The target is a NUDIX family hydrolase from Bacillota.

Target sequence: MHFEEKGVDILKKSGEKAKKWIIENSVMADEDNRNLDCGFSRGDKWFRFRVGAIIIEEEKILFVRNRREEFYYTVGGGVRLGETSEEAIEREVYEETGLKYEVDRIAFIHEYFFNLRVDDIRRECQEISFYYLMKPMGRCMEITKESRTLGVREEFHWLALKELEKYEGYPEFLHEMIKNVRDDKRVGHLVTRRVEM

Starting nanobody, numbered sequentially along the chain: EVQLQESGGGLVQAGGSLRLSCAASGSISGAIAVGWYRQAPGKQREVVAVIRSDGGTLYVDSVKGRFTISRDNAKNTVYLQMNSLKPEDTAVYYCNVRYYDFPVINEWGKGTLVTVSS

In silico complex, binder last:
Amino acid sequence: MHFEEKGVDILKKSGEKAKKWIIENSVMADEDNRNLDCGFSRGDKWFRFRVGAIIIEEEKILFVRNRREEFYYTVGGGVRLGETSEEAIEREVYEETGLKYEVDRIAFIHEYFFNLRVDDIRRECQEISFYYLMKPMGRCMEITKESRTLGVREEFHWLALKELEKYEGYPEFLHEMIKNVRDDKRVGHLVTRRVEM
Amino acid sequence: EVQLQESGGGLVQAGGSLRLSCAASGSISGAIAVGWYRQAPGKQREVVAVIRSDGGTLYVDSVKGRFTISRDNAKNTVYLQMNSLKPEDTAVYYCNVRYYDFPVINEWGKGTLVTVSS
Repeated sequence: MHFEEKGVDILKKSGEKAKKWIIENSVMADEDNRNLDCGFSRGDKWFRFRVGAIIIEEEKILFVRNRREEFYYTVGGGVRLGETSEEAIEREVYEETGLKYEVDRIAFIHEYFFNLRVDDIRRECQEISFYYLMKPMGRCMEITKESRTLGVREEFHWLALKELEKYEGYPEFLHEMIKNVRDDKRVGHLVTRRVEM
Repeated sequence: EVQLQESGGGLVQAGGSLRLSCAASGSISGAIAVGWYRQAPGKQREVVAVIRSDGGTLYVDSVKGRFTISRDNAKNTVYLQMNSLKPEDTAVYYCNVRYYDFPVINEWGKGTLVTVSS
């Protein structure tokens, strides 16, 4: 069963773009959206195990940008039940870019606590993300494979590490932590809580 | 969802100043980023300035030292102080408030037009 097909149908009926993206990417998936992600939804609670790739070539990091948005994010996605997280990130990189990068090592473990409000429904969300440093292939490969999120083309950008502060990039901790990720082999453990005032 | 209303644009001579305001219909205190963006005719929308959740700021090189982004969480308002304006700053300016570190499709508002005459 393919989760995207059911997610798209739900979104078309609801009519809201933010809800559509969230459901298609399983952040707010309900019980009728049968996906195989390693995670769950129960009442107003939501959990997902996610992976992201840190790919550095020629002193540039590979980021993704949805064509309608002005911010950048790592290649990645949800871990599926039955695969290891290393298998998941290699699969996600291949599916999105067509490139067969191999894991070098885990670099960061990120615990993320956030709340989503869709209409009058509020969900308490928790996500655990493993960020993997990938073995370099030797050069910045051109990516011509077409990738889409919510029906909008995604763009792949090699952004110079020295210029990262010029871009709105996520996860936010990468702006500082990327500087030493290749030399510091310790696994960074980071916790983010959204604070409301 | 939070509604955003930009204001403060107008016609100004080069070297002048403007202050843009972005009023949010709900709380911005939980945002992971607040920002100003602009789109000149025939060009893609670009980032102008962003305040990250840790308080750090980002500015595009062409406005650094001239523009200042700020926020007032109590008033749910984001500001852009634009000084030493240049004709190249002519654009429609948009604000945005991000609550998620993954892409969502934004519904961009109408923005506020800034025209800088030589």

All structures were computed, and each effect was inferred by comparing predicted interfaces rather than by experiment.

## Mutant 1: R52Q

R52Q, in the binder's CDR2, was predicted to be strongly deleterious. In the parent sequence, the arginine lay against target H175 and hydrogen-bonded to it, whereas the mutant could not be placed reliably on the target. Glutamine can still form hydrogen bonds, so the missing ingredient may have been arginine's reach or its charge.

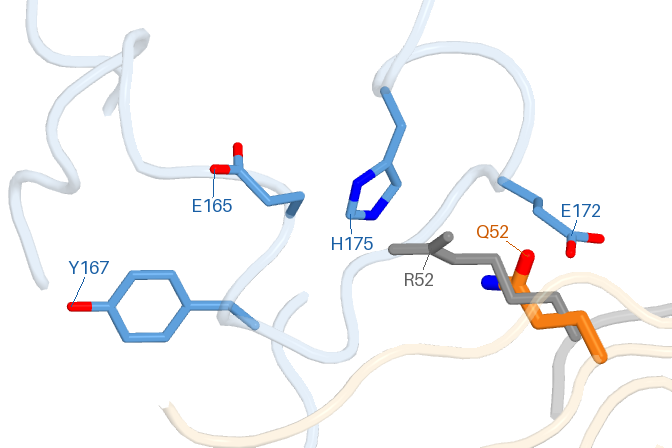
R52Q overlaid on the parent pose near target E172 and H175, with the old side chain gray, the new one orange and target residues blue. The close-ups each come from a single predicted structure, whose polar contacts are dashed; the text follows the consensus of the predictions, so the two can differ.

## Mutant 2: R52I/S53T/Y100W

The combination R52I/S53T/Y100W was also predicted to be highly deleterious, and its binding mode was uncertain. Isoleucine could not reproduce the hydrogen bond from R52 to target H175. Threonine added a branch where S53 had hydrogen-bonded to target E172, and tryptophan enlarged the CDR3 ring that had rested on target L116. Any of the three could have contributed.

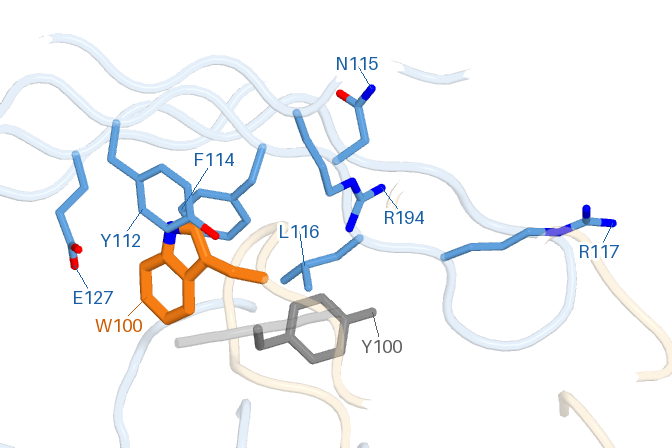
Y100W overlaid on the parent pose, with target Y112, F114 and L116.

## Mutant 3: L58E

A strongly deleterious effect was predicted for L58E. This CDR2 leucine had nestled against target E165, K166 and Y167, and no dependable pose emerged without it. Glutamate probably gave up useful nonpolar contact while bringing a negative charge toward target E165 and E168, which the neighboring lysine apparently could not offset.

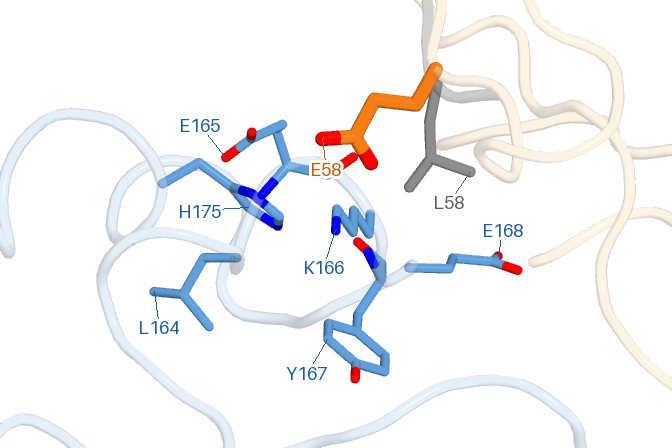
L58E overlaid on the parent pose beside target E165, K166, Y167 and E168.

## Mutant 4: G30H/Y100D/F102N

G30H/Y100D/F102N was predicted to be severely deleterious, leaving the complex poorly defined. G30, in CDR1, had only grazed target R194 and E196. In CDR3, however, Y100 had contacted target L116, and F102 had lain against target W21 and F114. Trading both rings for small polar groups plausibly stripped away hydrophobic contact, although the histidine's share could not be separated.

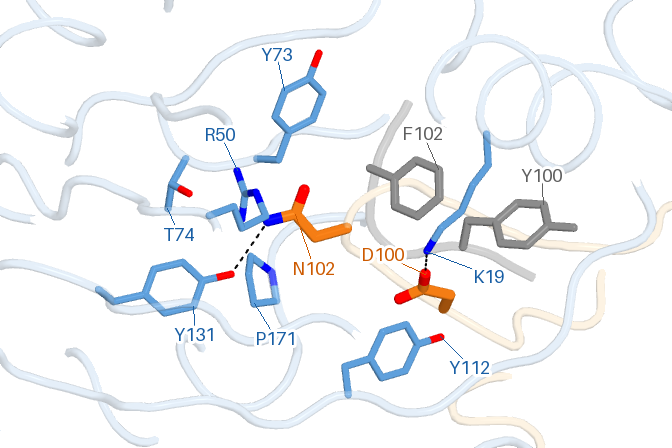
F102N and Y100D, with target R50, Y73 and Y112.

## Mutant 5: P103Y

For P103Y, in CDR3, the prediction was deleterious, though less so than for the preceding mutants. The proline had sat against target Y73, with its backbone hydrogen-bonded to target W21. The tyrosine mutant had no trustworthy pose. Proline restricts the backbone, so replacing it may have loosened the loop as well as adding bulk.

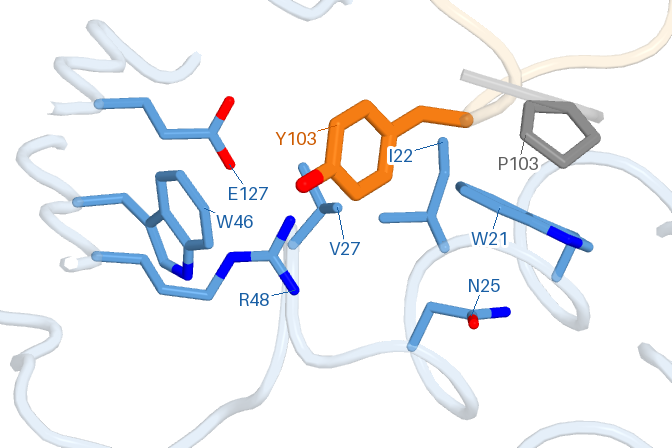
P103Y overlaid on the parent pose near target W21, I22 and W46.

## Mutant 6: S29R/R52L/P103V

Together, S29R/R52L/P103V were predicted to be strongly deleterious, and the binder's position was unresolved. S29, in CDR1, had made only glancing contact with target E196. The other changes removed the arginine that bonded to target H175 and the proline that met target W21 and Y73. Both positions had already fared poorly when changed alone, making them the likelier causes.

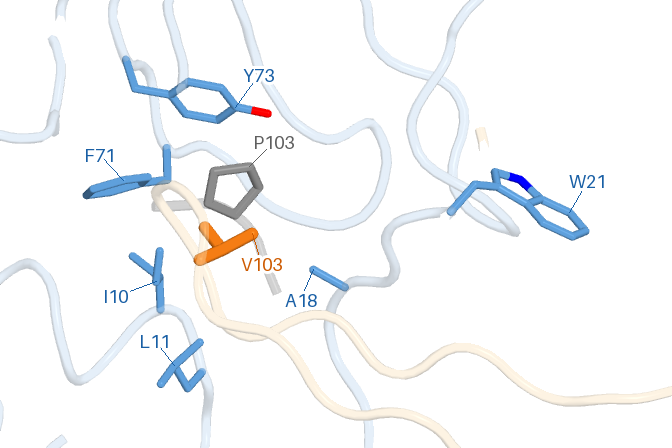
P103V, with target A18, W21, F71 and Y73.

## Mutant 7: D101N

D101N was predicted to be strongly beneficial and became the parent sequence. This CDR3 aspartate had contacted target Y112 and Y170 while sitting close to the like charge of target E127. The asparagine lay against target F71 and Y170 instead. Because the two side chains are similar in size, removing the charge was the likely advantage.

The whole pose also shifted. Binder E1 gained a backbone hydrogen bond to target D120, and framework Y37 left target E70 and E168 to contact E69 and bond to its backbone. Binder I32 lost contact with target Y170.

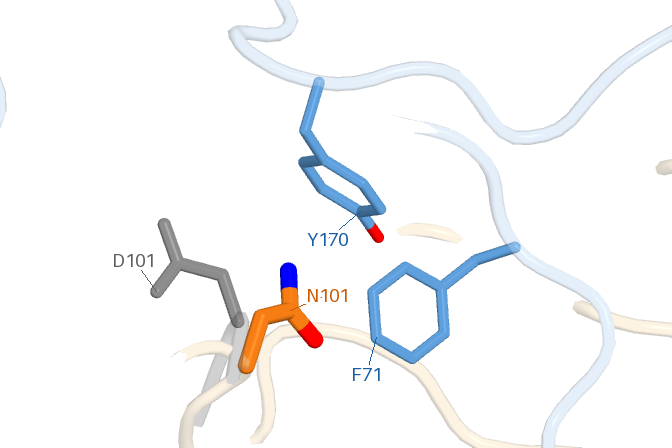
D101N beside target F71 and Y170, with the old binder overlaid on the new pose.

## Mutant 8: F102L

In this new background, F102L was predicted to be highly deleterious. The phenylalanine had now been lying against target R50 and Y73, with its backbone hydrogen-bonded to target R48. Leucine gave no convincing complex despite being hydrophobic. The site may need a flat aromatic face, which suits both arginine and tyrosine neighbors.

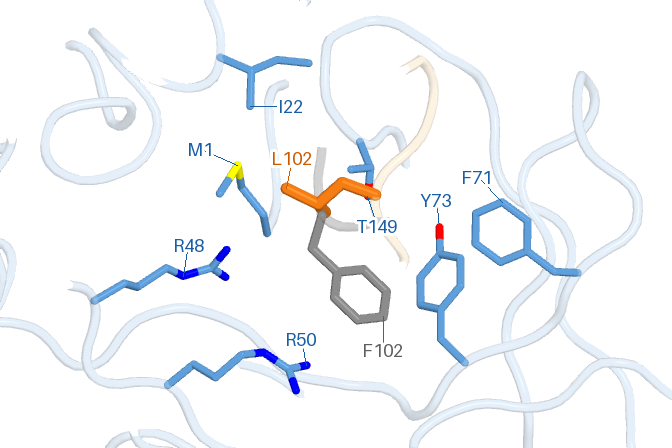
F102L, with target R48, R50 and Y73.

## Mutant 9: I32F/R52Y/V104P

The prediction for I32F/R52Y/V104P was strongly deleterious. In CDR1, I32 had touched target R194, and phenylalanine added target Y112, Y170 and a backbone hydrogen bond to R194. Position 52 moved from target E168 to a hydrogen-bonded contact with Y170, while the CDR3 proline kept target F71 and added E69.

These local gains did not explain the result. The pose shifted, however, returning binder Y37 to target E70 and E168 and breaking the bonds to target E69 and D120 that had come with D101N. The changes may therefore have favored a poorer overall fit.

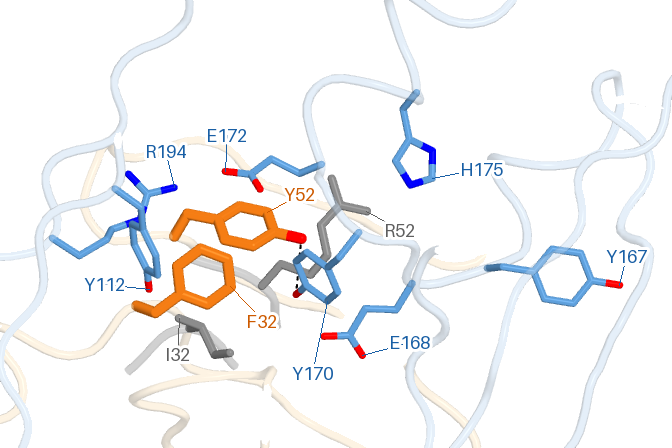
I32F and R52Y, with target Y112, E168, Y170 and R194.

## Mutant 10: G30R/Y99R

Introducing two arginines with G30R/Y99R was predicted to be severely deleterious, with no well-defined pose. G30 had merely brushed target R194 and E196, and Y99, in CDR3, had been just as peripheral to target Y112 and L116. Such light contacts offered little explanation. Repulsion from target R194 or R117 was possible, as was a disturbance of the loops.

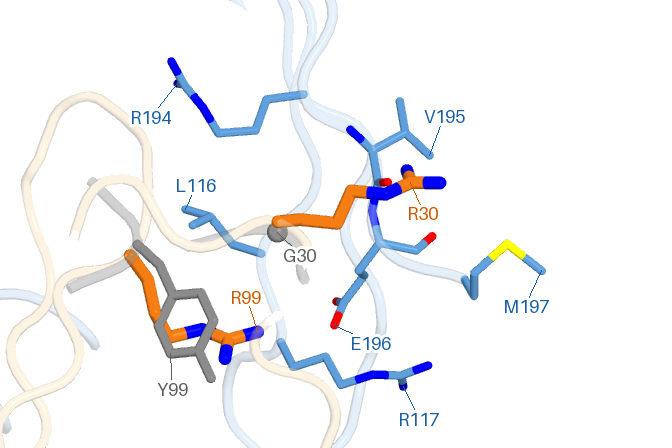
G30R and Y99R overlaid on the parent pose near target L116, R117, R194 and E196.

## Mutant 11: I32L/D54S

I32L/D54S was predicted to be beneficial, and both changes were carried forward. Leucine retained the contact with target R194 and also reached target Y170. In CDR2, D54 had sat uncomfortably near target E172, whereas serine hydrogen-bonded to it. Turning repulsion into a bond was an appealing explanation, but neither change was tested alone.

Elsewhere, binder R52 gained a hydrogen bond to the backbone of target G169, and target E69 acquired a hydrogen bond from binder N96 and a salt bridge from binder R98. Framework contacts with target M1 and F3 disappeared.

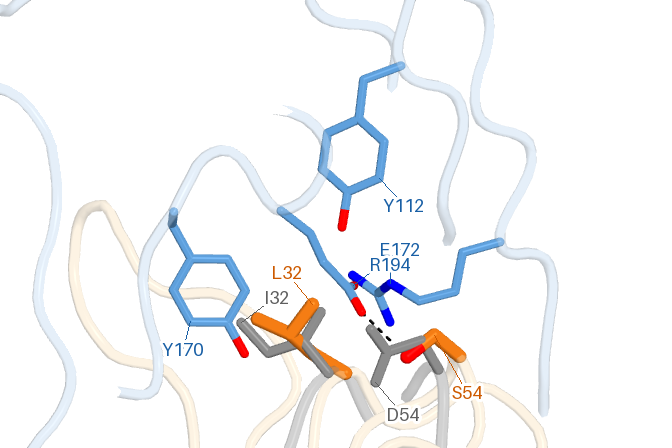
I32L and D54S, with target Y170, E172 and R194.

## Mutant 12: N96Y

At the base of CDR3, N96Y was predicted to be strongly deleterious. The asparagine had hydrogen-bonded to target E69, but the tyrosine only skimmed target E168. Binder Y37 also lost its hold on target E69, and binder R52 let go of target G169 while engaging E165 and H175. The bulky ring probably disrupted the arrangement around target E69 by more than the new contacts could repay.

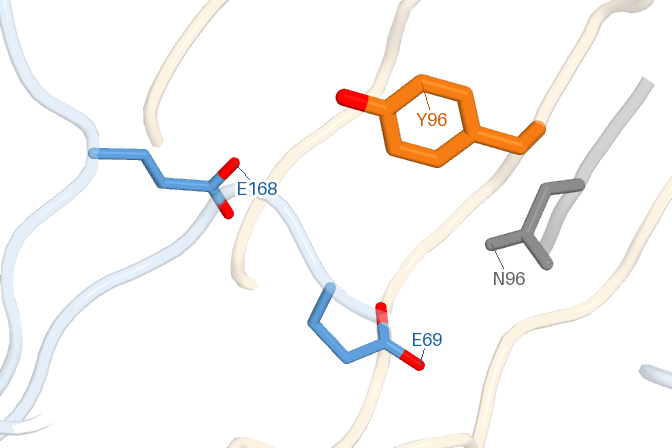
N96Y, with target E69 and E168.

## Mutant 13: S27M/V50N/R98H

A large deleterious effect was predicted for S27M/V50N/R98H, which had no reliable binding mode. S27 in CDR1 and V50 in CDR2 had been marginal neighbors of target E196 and E168, respectively. By contrast, R98 in CDR3 had formed salt bridges with target E69 and E168, leaned on F71 and hydrogen-bonded to Y170. Histidine, shorter and mostly uncharged, was the leading suspect because it could hardly maintain that network.

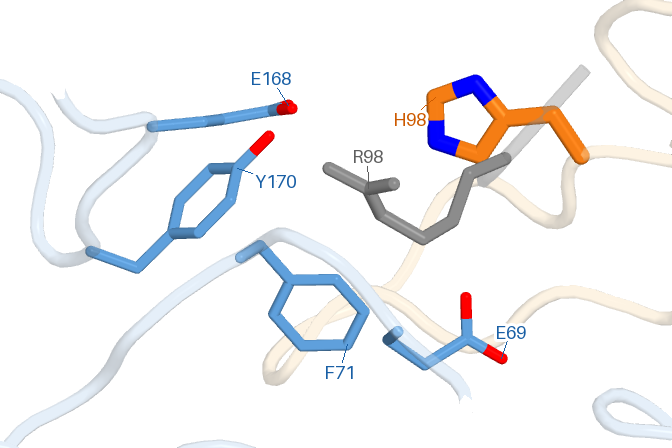
R98H, with target E69, F71, E168 and Y170.

## Mutant 14: L32D

L32D was predicted to be highly deleterious. The leucine had rested against target Y170 and R194, and with aspartate the binder could no longer be positioned with confidence. An acid might have paired with the target arginine, but nonpolar contact with the tyrosine ring and the arginine's aliphatic stem apparently mattered more.

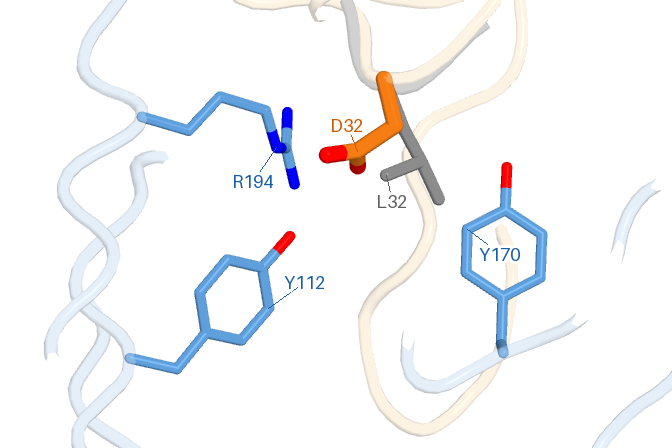
L32D overlaid on the parent pose beside target Y112, Y170 and R194.

## Mutant 15: R52Y/S54D/R98E

With R52Y/S54D/R98E, the predicted effect was severely deleterious and the pose indeterminate. R52 had by now formed a salt bridge with target E172, besides contacting E168 and G169. S54D restored an acid where serine had bonded to the same E172, and R98E reversed the charge that bridged target E69 and E168. All three made the binder more negative opposite an acidic surface, so their effects probably compounded.

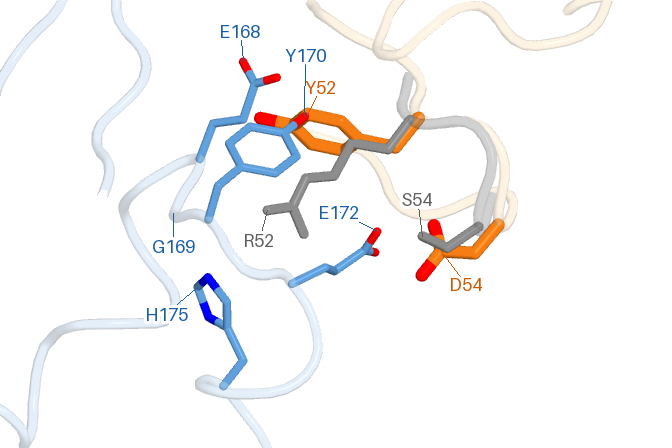
R52Y and S54D overlaid on the parent pose near target E168, G169 and E172.

## Mutant 16: R98Y/Y99L

R98Y/Y99L was likewise predicted to be strongly deleterious, yielding no credible pose. Y99 had scarcely reached target L116, so the loss of R98 seemed the more important. Tyrosine might suit the rings of target F71 and Y170, but it could not form salt bridges with E69 and E168. This fitted the histidine and glutamate mutants, though position 98 was never changed alone.

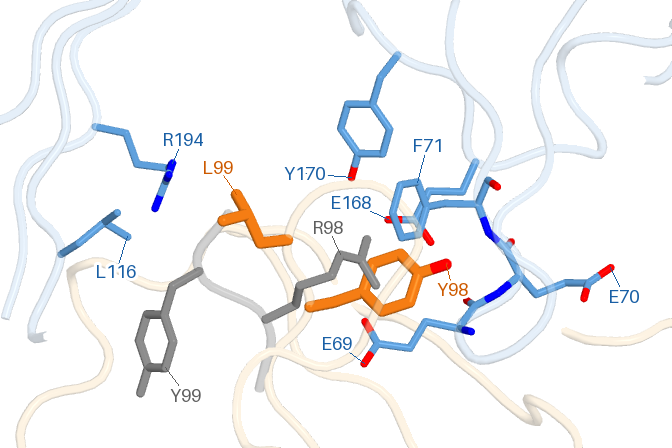
R98Y and Y99L overlaid on the parent pose, with target E69, F71, L116, E168 and Y170.

## Mutant 17: G30N/V104P/N106S

The prediction for G30N/V104P/N106S was beneficial, and all three changes were kept. Where G30 had hardly met the target, asparagine lay against target R194 and V195. In CDR3, proline preserved the valine's contact with target F71 and added contact and a backbone hydrogen bond with R68. Serine maintained the hydrogen bond from position 106 to target E69.

Binder E1 engaged target V118 and D120 more fully, albeit near the like charge of D119, while binder N96 lost its bond to target E69. No single change could be credited. V104P had also been part of mutant 9, so it was either dependent on context or outweighed there by its companions.

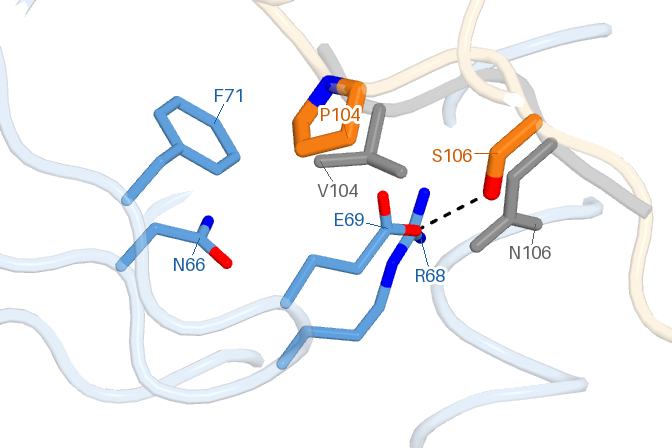
V104P and N106S, with target R68, E69 and F71.

## The best design

The best design combined G30N/I32L/D54S/D101N/V104P/N106S. Its modelled interface was confident, and it was predicted to be a large improvement on the starting nanobody.

Final sequence: EVQLQESGGGLVQAGGSLRLSCAASGSISNALAVGWYRQAPGKQREVVAVIRSSGGTLYVDSVKGRFTISRDNAKNTVYLQMNSLKPEDTAVYYCNVRYYNFPPISEWGKGTLVTVSS

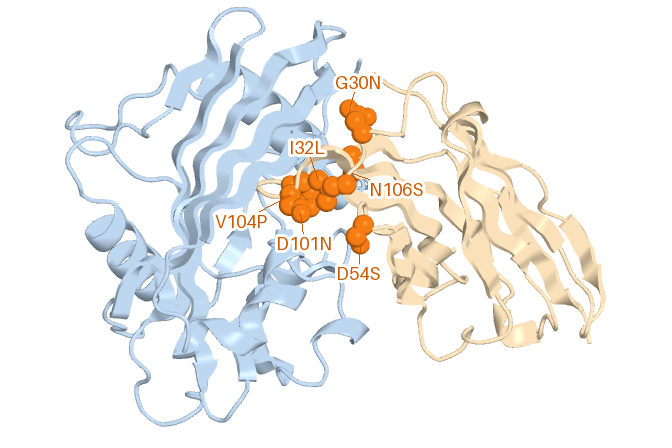
The final complex, with the target pale blue, the binder pale orange and side chains that differ from the start as orange spheres.

## What the target wants

The predictions favored positive or neutral polar side chains opposite the target's acidic surface. Binder R98 bridged target E69 and E168, R52 paired with target E172, and S53 and S54 hydrogen-bonded to that same glutamate. Every mutant lacking either arginine fared much worse, although only R52 was changed alone. The clearest gain came from a neutral amide in place of the acid at binder position 101.

Nonpolar contacts carried much of the remaining modelled interface. The predictions favored an aromatic ring at binder position 102 against target R50 and Y73, proline at 103 beside target W21, and leucines at 32 and 58 against target Y170 and K166 to E168, respectively. Binder Y100 lay among target W46, Y112 and F114 while bonding to R48 and E127. Asparagine at 30, proline at 104 and serine at 106 were supported only as a set.

The predictions argued against acids at binder positions 32, 58 and 101, and probably 54 and 98, as well as a bulky ring at 96 and leucine at 102. Added local contacts were no guarantee of improvement, particularly when the binder lost its hold on the backbone of target E69.